The starting design was a nanobody modelled against a bacterial nucleotidyltransferase domain-containing protein. Both chains are numbered sequentially, without antibody numbering.

Target sequence: MVRRKIGLEKILAQFITETKKRIPVQKIILFGSYAKGTPKKWSDIDIAVISPKFADMDDLERIRLLLDCAHRIKCEPPVDIETFGYTPEEYENAGYFEFLGVIKKTGKVIYEN

Starting nanobody: QVQLVESGGGLVQAGDSLRLSCAASGRTLSTGLMGWFRQALGKEREFVAVIRLESGSTYYTDSVKGRFTISRDNAKNTVYLQMNSLKPEDTAVYYCARSNINIDPRYFEEENIDYWGQGTQVTVSS

Modelled complex:
Amino acid sequence: MVRRKIGLEKILAQFITETKKRIPVQKIILFGSYAKGTPKKWSDIDIAVISPKFADMDDLERIRLLLDCAHRIKCEPPVDIETFGYTPEEYENAGYFEFLGVIKKTGKVIYEN
Amino acid sequence: QVQLVESGGGLVQAGDSLRLSCAASGRTLSTGLMGWFRQALGKEREFVAVIRLESGSTYYTDSVKGRFTISRDNAKNTVYLQMNSLKPEDTAVYYCARSNINIDPRYFEEENIDYWGQGTQVTVSS
């Protein structure tokens, strides 16, 4: 328990650092099984990034940027990081039943500017 | 933006206590890491203490454990460093710092600091 949590937070810190180098970050949210404390052996680390810069990017551009940030993470054993990019407007306007609305209600904020 | 203003520094004798305050302004802070670094003359700035605002979890450098206590008052947007049993070796400029990272306090490192205070001098004479 304690050792896995320490390993997770090291990965999160690295991801936060890499993302901040590239774009202004308003908020980063851990969600899914790692946020709930119930990860399985093959679970992805699910992360949402809120940035005003994403207003200038289409979905593919957002995915490519965040995948590059995740690719630079040094971890052993390797883990899959699944990333989602949203604007502050998309975040604030998220519907209660939408995917982002669920992230907003149930996720754990790991970075907040 | 967030702005950090330290207060409470001064000249004291060995064995005395001081309490440093760091008031944050700009927005209300309920998440993230806040704490203290210090820089003695001719030395690199070093970590002293940190608190995670959301949980109250703390972490200290070894040389201050048992003597220094970090605390927070989220309603006042302020973090405190209670420094007891002060030694000449504690003489330094003390800097309040904030990281927007909201995880384990052990990740409170200079490269992760988003805001710095101006510093307040603490001088401990024998």

The nanobody sat across a helix and a strand of the target, making most of its contacts through CDR3. Binder N100 and N102 formed backbone hydrogen bonds along the strand, which included target V109 to E112 and led into N113. Binder I101, I103 and Y107 packed against the helix, while D114 paired with target K20. From CDR1, R27 and T31 reached the strand's end.

All structures and binding outcomes here were predicted by computer, and none was measured. Each step made one swap in the current lead, initially the starting design, and was compared with that lead.

The first step, T31I, appeared on its own to leave predicted binding unchanged. The CDR1 threonine had hydrogen-bonded to target E112, whereas isoleucine packed against E112 and V109. Binder N100 also lost its hydrogen bond to target Y111. The added packing may have offset these polar losses, and the swap was not kept.

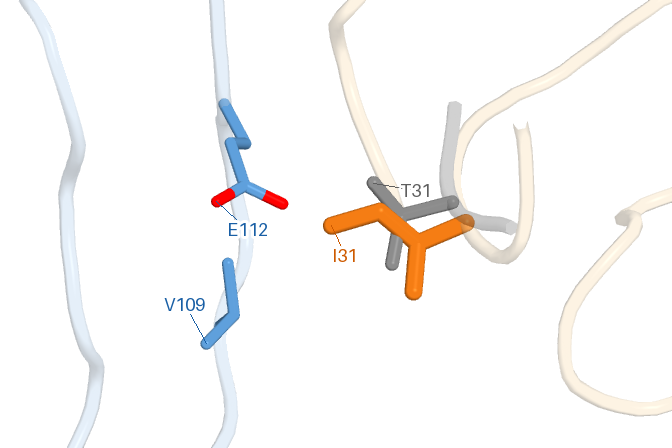
T31I is shown with target V109 and E112, with the old side chain gray, the new one orange and target residues blue, as in all the close-ups. Throughout, dashed lines are the polar contacts of just the one model drawn; the discussion ignores those that don't recur across predictions.

The N102F variant, modelled with the target, seemed a far weaker binder. Phenylalanine retained the backbone pairing with target I110 and packed along the strand, but could not reproduce asparagine's side-chain hydrogen bond to the V109 backbone. Binder T31 also let go of target E112, and I103 of I110. A new bond from binder D114 to target Y111 did not compensate, suggesting that precise polar pairing mattered more here than hydrophobic surface.

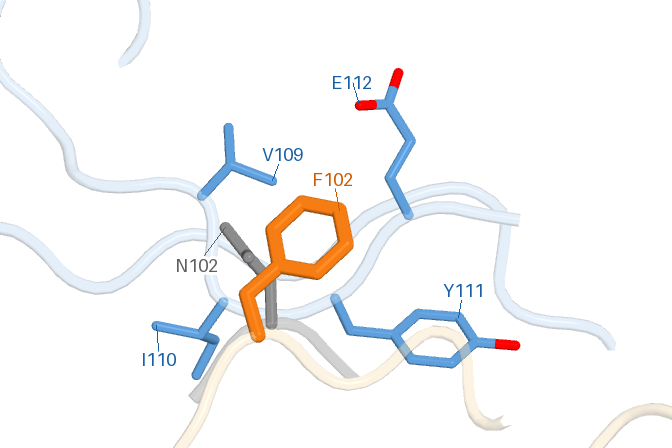
N102F is shown beside target V109, I110, Y111 and E112.

Following Y115S, the nanobody was expected to bind about as tightly as the current lead. Tyrosine, at the end of CDR3, had hydrogen-bonded to target N113, and the short serine made no lasting contact. That bond therefore seemed dispensable, although removing it offered no advantage.

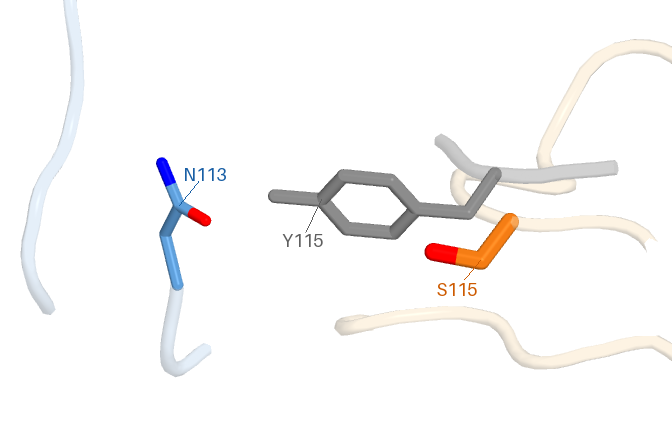
Y115S is shown with target N113.

For D114K, the prediction was much poorer binding. The CDR3 aspartate had formed a salt bridge with target K20, and with lysine in its place the complex could not be modelled with confidence. No new contacts could be trusted, but replacing an attractive charge pair with a repulsive one was a likely cause.

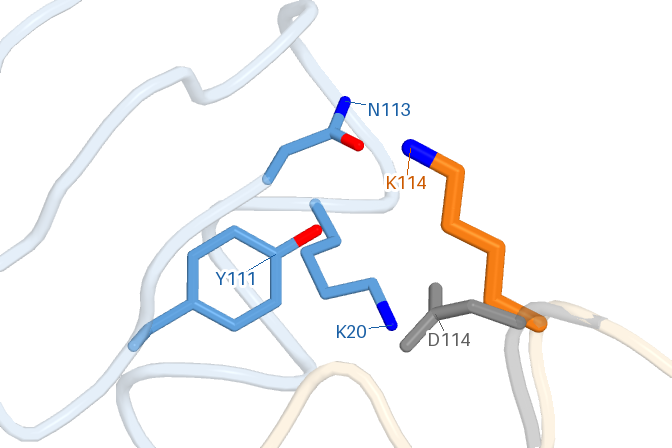
The D114K variant is laid onto the earlier design's pose, with target K20, Y111 and N113.

Taken alone, Y115I appeared to disfavor binding in the model. Isoleucine gave up the hydrogen bond to target N113 and found no stable partner, while binder R27 gained a bond to the N113 backbone. Serine had lost the same tyrosine bond without penalty, so the contacts did not explain the decline.

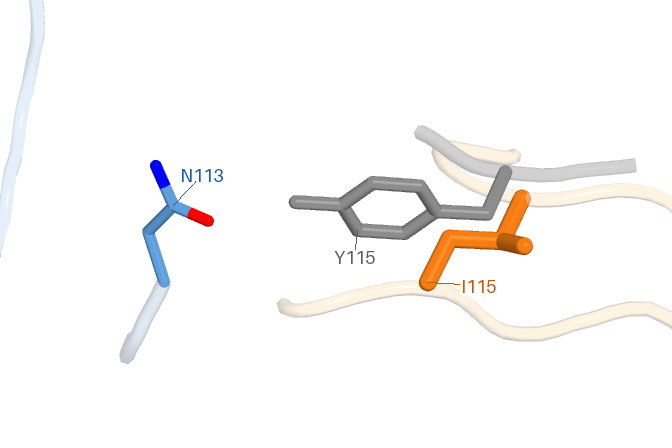
Y115I is shown with target N113.

The modelled I103Y variant looked like a much weaker binder. Isoleucine had bridged helix and strand, touching target E9, A13 and I110. Tyrosine kept E9 and A13 but exchanged I110 for I16, while binder I101 lost its own packing on I16 and Y107 lost its packing on target K10. The ring was probably too bulky to fit without disturbing its neighbors.

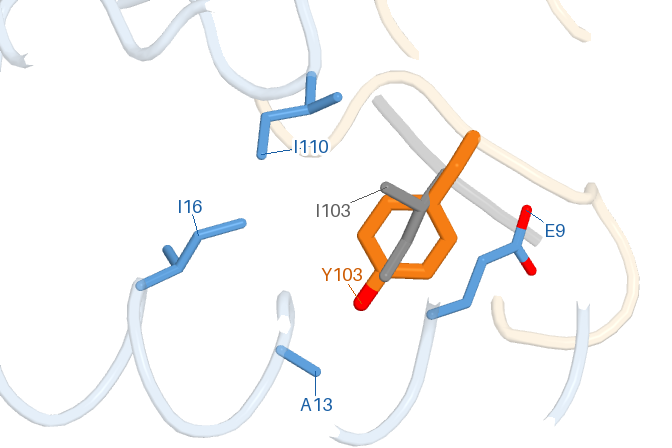
I103Y is shown among target E9, A13, I16 and I110.

After D104R, the nanobody was predicted to bind less tightly. This CDR3 aspartate had lain close to the like charge of target E9, while hydrogen-bonding to it through its own backbone. Arginine packed against E9 and formed a salt bridge, but the backbone bond disappeared. Complementary charge was evidently insufficient, perhaps because the original residue better supported the local loop geometry.

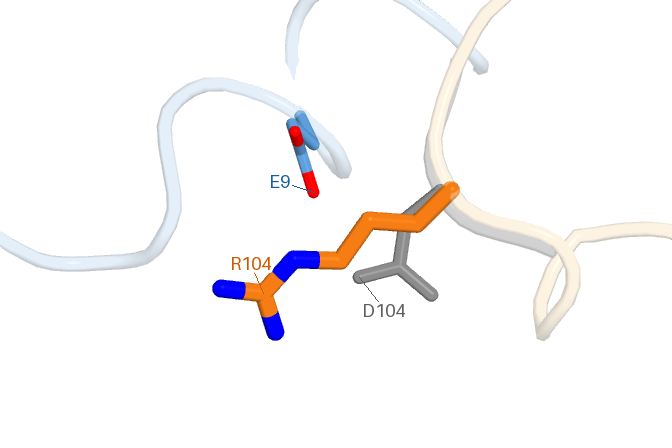
D104R is shown with target E9.

The computed result of Y107W was essentially unchanged binding. Tryptophan covered the same helical patch as the CDR3 tyrosine, target E9, K10 and A13. Tyrosine's hydrogen bond to the K10 backbone was lost, as was the backbone bond from binder D104 to E9. Aromatic packing seemed to be the main service of this position, and the latter bond was not always essential. Tyrosine stayed.

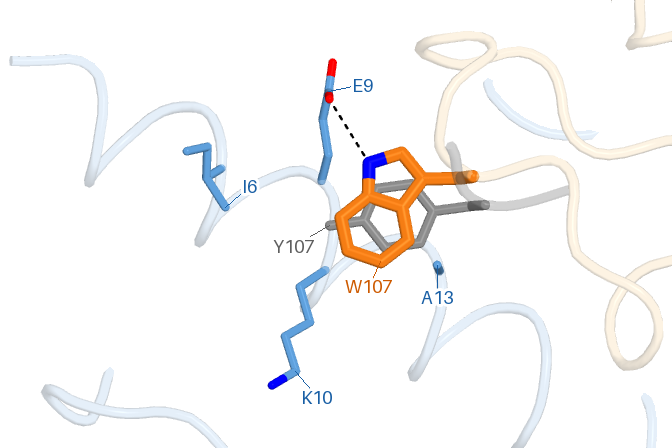
Y107W is shown against target I6, E9, K10 and A13.

By itself, N112L appeared neutral for predicted binding. The binder's N112, in CDR3, had hydrogen-bonded to target T17, which leucine only grazed. Binder N100 lost its bond to target Y111 and its packing on N113, while D104 packed against target E9 with less charge conflict. These shifts may have cancelled out.

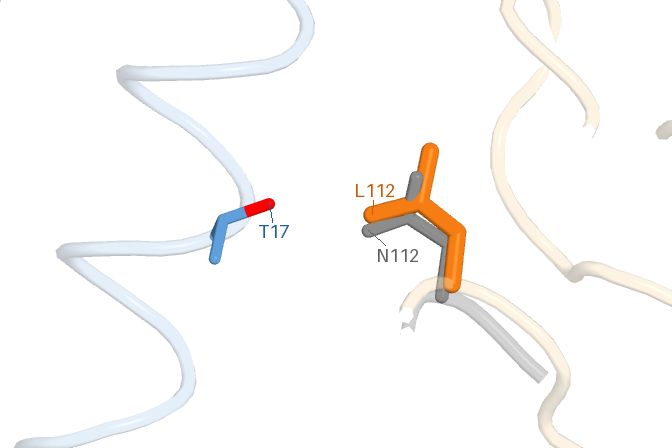
N112L is shown with target T17.

In the modelled complex, the D104Y variant seemed a weaker binder. Tyrosine removed the like-charge pairing and packed on target E9, but the backbone bond to E9 was lost, along with the bond from binder N100 to target Y111. As with arginine, a larger side chain may have suited this part of the loop less well than the compact aspartate.

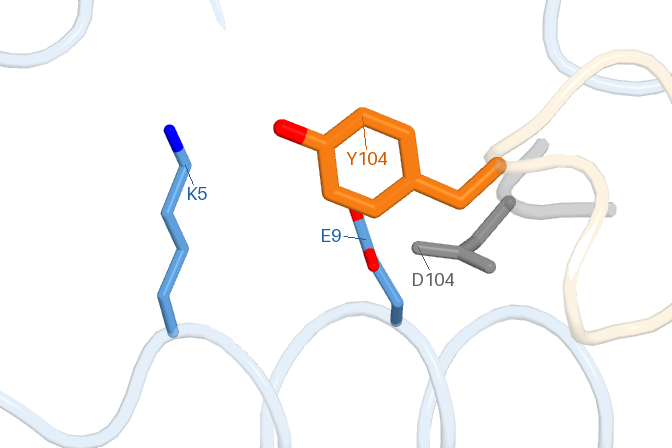
D104Y is shown with target K5 and E9.

With N112K, the nanobody was expected to hold the target less tightly. Lysine gave up the hydrogen bond to target T17 and scarcely reached that residue. The shifts around binder N100 and D104 resembled those seen with leucine, so the contacts alone did not account for the difference. A positive charge may have been unwelcome beside a helix bearing target K10 and K20.

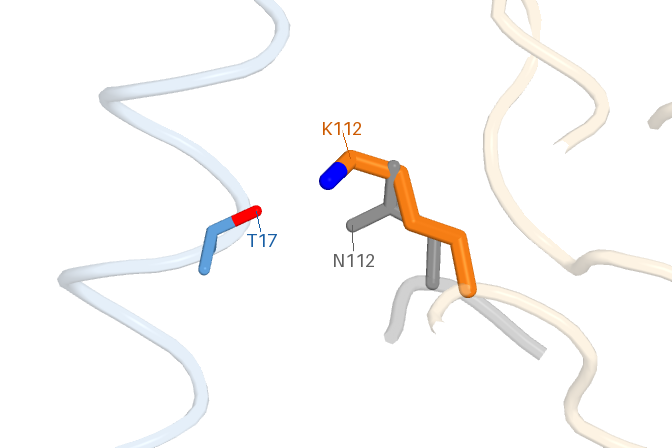
N112K is shown with target T17.

For N112Y, the prediction was improved binding. Tyrosine also gave up the bond to target T17, but packed on A13, whose small side chain could leave room for a ring against the helix. Binder D104 gained packing on target E9, whereas I103 lost A13, and N100 lost its bond to Y111 and its packing on N113. Neither leucine nor lysine had reached A13, making the ring's contact a plausible source of the gain. This variant became the current lead.

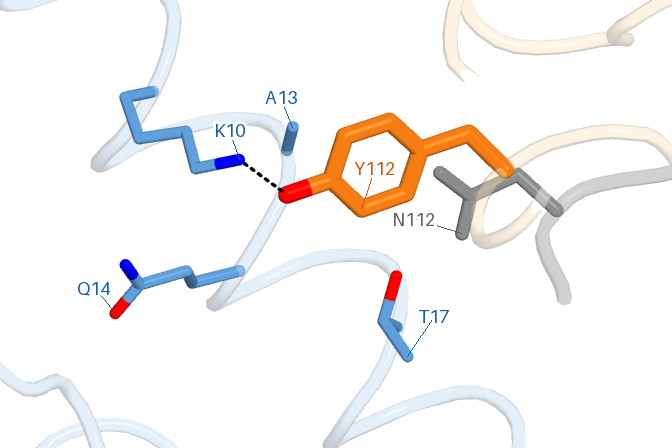
N112Y is shown with target K10, A13, Q14 and T17.

Applied to this new lead, I103Y appeared to disfavor binding strongly in the model. Both isoleucine and tyrosine now packed only on target E9. Binder N100 recovered its contacts with target Y111 and N113, but I101 lost its packing on Y111, and D104 lost its backbone bond to E9 while meeting that residue's like charge again. A large penalty in both backgrounds suggested that the ring fitted poorly here.

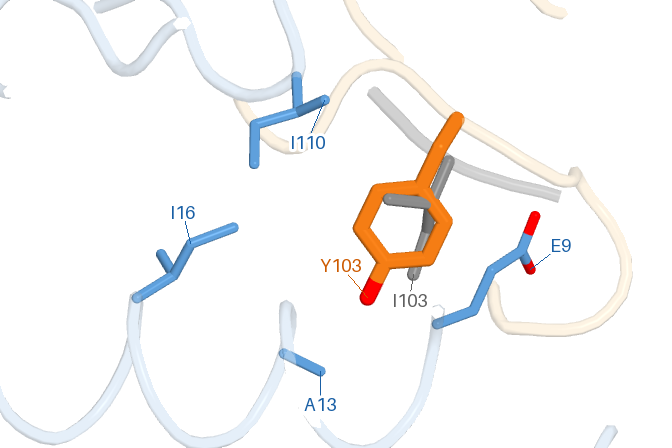
I103Y is shown in the N112Y background with target E9, A13, I16 and I110.

The N100W variant came out of the modelling as a far weaker binder. Asparagine had packed on target Y111 and E112, paired backbone to backbone with E112 and hydrogen-bonded to N113. With tryptophan, no reliable placement emerged. The large ring probably could not be accommodated where the chains ran so close together.

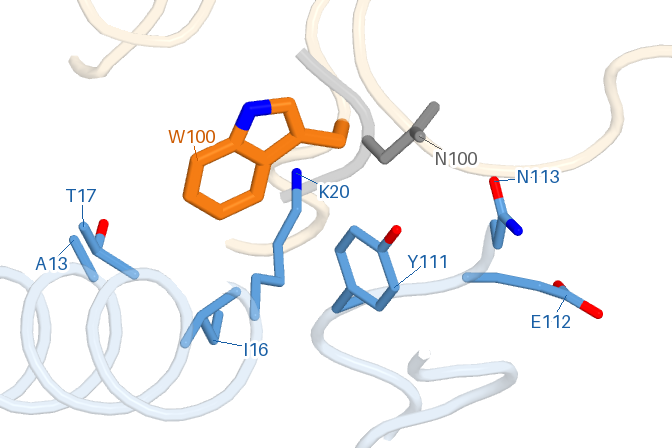
N100W is shown with target A13, I16, T17, K20, Y111, E112 and N113.

Following N102D, the nanobody was predicted to bind much less tightly. Aspartate kept the backbone pairing with target I110 but lost the packing there and the bond to the V109 backbone. Binder T31 and Y107 also lost contacts, and R52 came near the like charge of target K108. Aspartate resembles asparagine in size but, like phenylalanine, lacks its hydrogen-bond donor, which pointed to the amide as the important feature.

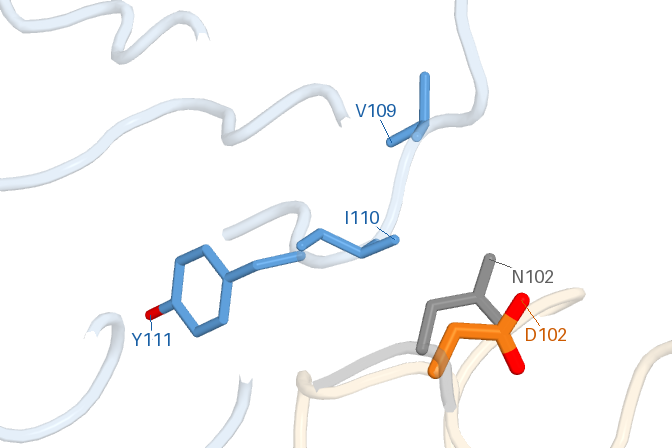
N102D is shown beside target V109, I110 and Y111.

The computed effect of E111D was negligible. Neither glutamate nor aspartate at this CDR3 position made a persistent contact with the target. Shortening the side chain while preserving its charge gave the interface little to respond to, and the current lead stood.

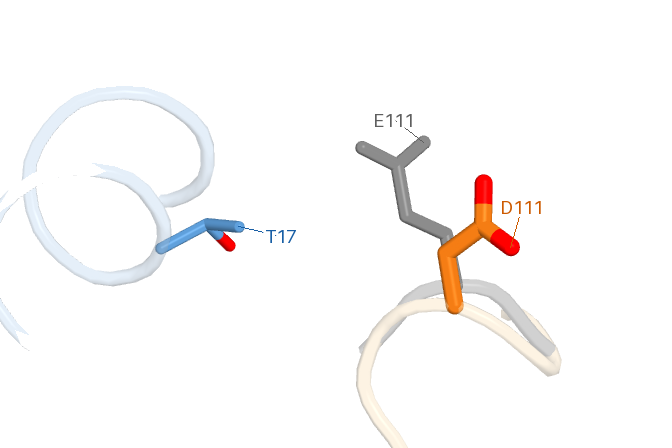
E111D is shown with target T17.

Considered alone, R27K appeared to make little difference to predicted binding. The CDR1 arginine had hydrogen-bonded to the backbone of target E112 and packed on N113, whereas lysine bonded to the N113 backbone. Either long, basic side chain seemed able to engage the end of the target chain, and arginine was retained.

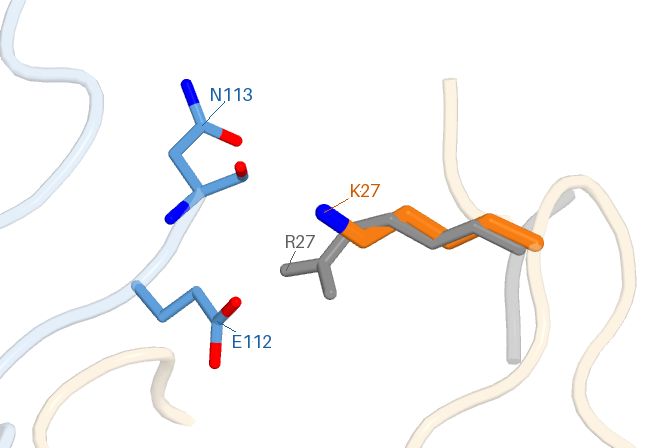
R27K is shown with target E112 and N113.

The I103L variant, modelled with the target, seemed a stronger binder. Where isoleucine in the current lead touched only target E9, leucine packed on E9, L12, A13 and I110. Binder R98 gained a hydrogen bond to the target E112 backbone, and N100 regained its bond to Y111 and its packing on N113, although I101 and D104 each lost some packing. Leucine branches farther from the backbone, which probably let it fit between helix and strand without a ring's bulk. The swap joined N112Y in the current lead.

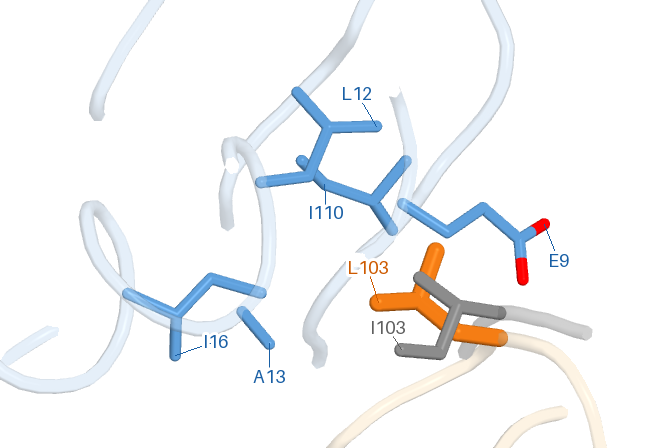
I103L is shown among target E9, L12, A13, I16 and I110.

After N100L, the nanobody was expected to bind less tightly. Leucine preserved the packing on target Y111, E112 and N113 and the backbone pairing with E112, but could not make asparagine's hydrogen bonds to Y111 and N113. Binder R27 and R98 also lost their bonds to the E112 backbone, and Y115 its bond to N113. Similar size was apparently not enough to sustain this polar network, and asparagine stayed.

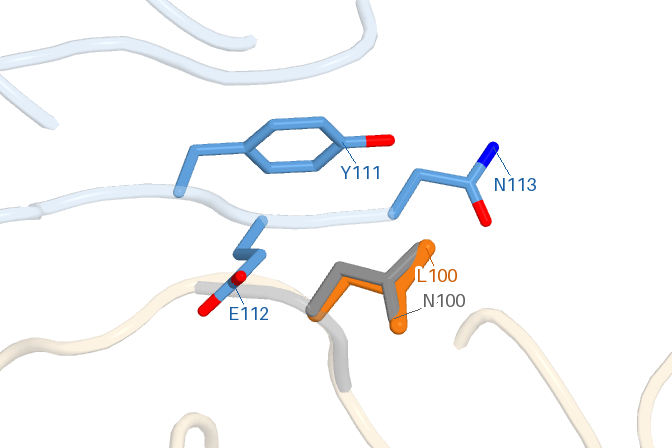
N100L is shown with target Y111, E112 and N113.

The best design overall was I103L+N112Y, predicted to bind far better than the starting nanobody and modelled with a confident interface.

Final nanobody: QVQLVESGGGLVQAGDSLRLSCAASGRTLSTGLMGWFRQALGKEREFVAVIRLESGSTYYTDSVKGRFTISRDNAKNTVYLQMNSLKPEDTAVYYCARSNINLDPRYFEEEYIDYWGQGTQVTVSS

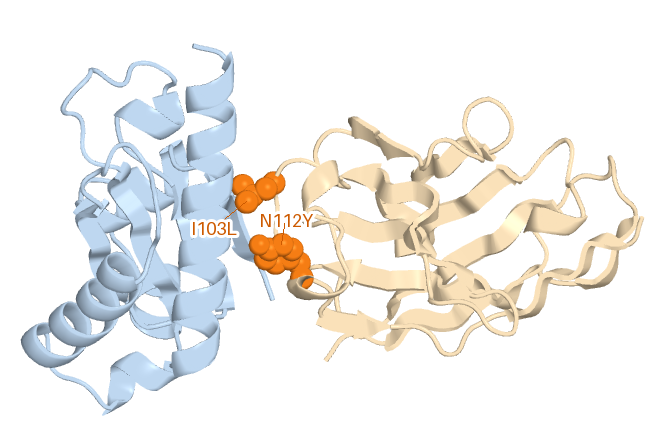
The whole final complex is shown with the target pale blue, the binder pale orange and the side chains that differ from the start as orange spheres.

The predictions favored a binder that met the target's strand with precise polar chemistry and its helix with well-fitted hydrophobic groups. On the strand, binder positions 100 and 102 did best as asparagines, combining backbone pairing with side-chain hydrogen bonds. Between helix and strand, position 103 favored leucine, reaching target L12 and I110. On the helix, the models preferred tyrosine at binder 112 over target A13, accepted either tyrosine or tryptophan at 107, and favored aspartate at 114 opposite target K20. Binder positions 27, 31 and 111 tolerated the swaps tried, and 115 accepted serine but not isoleucine.

The predictions argued against large rings at binder 100, 102 and 103, against leucine at 100 or aspartate at 102, and against lysine at 112 or 114. They also favored keeping binder D104 over arginine or tyrosine, despite its closeness to the like charge of target E9.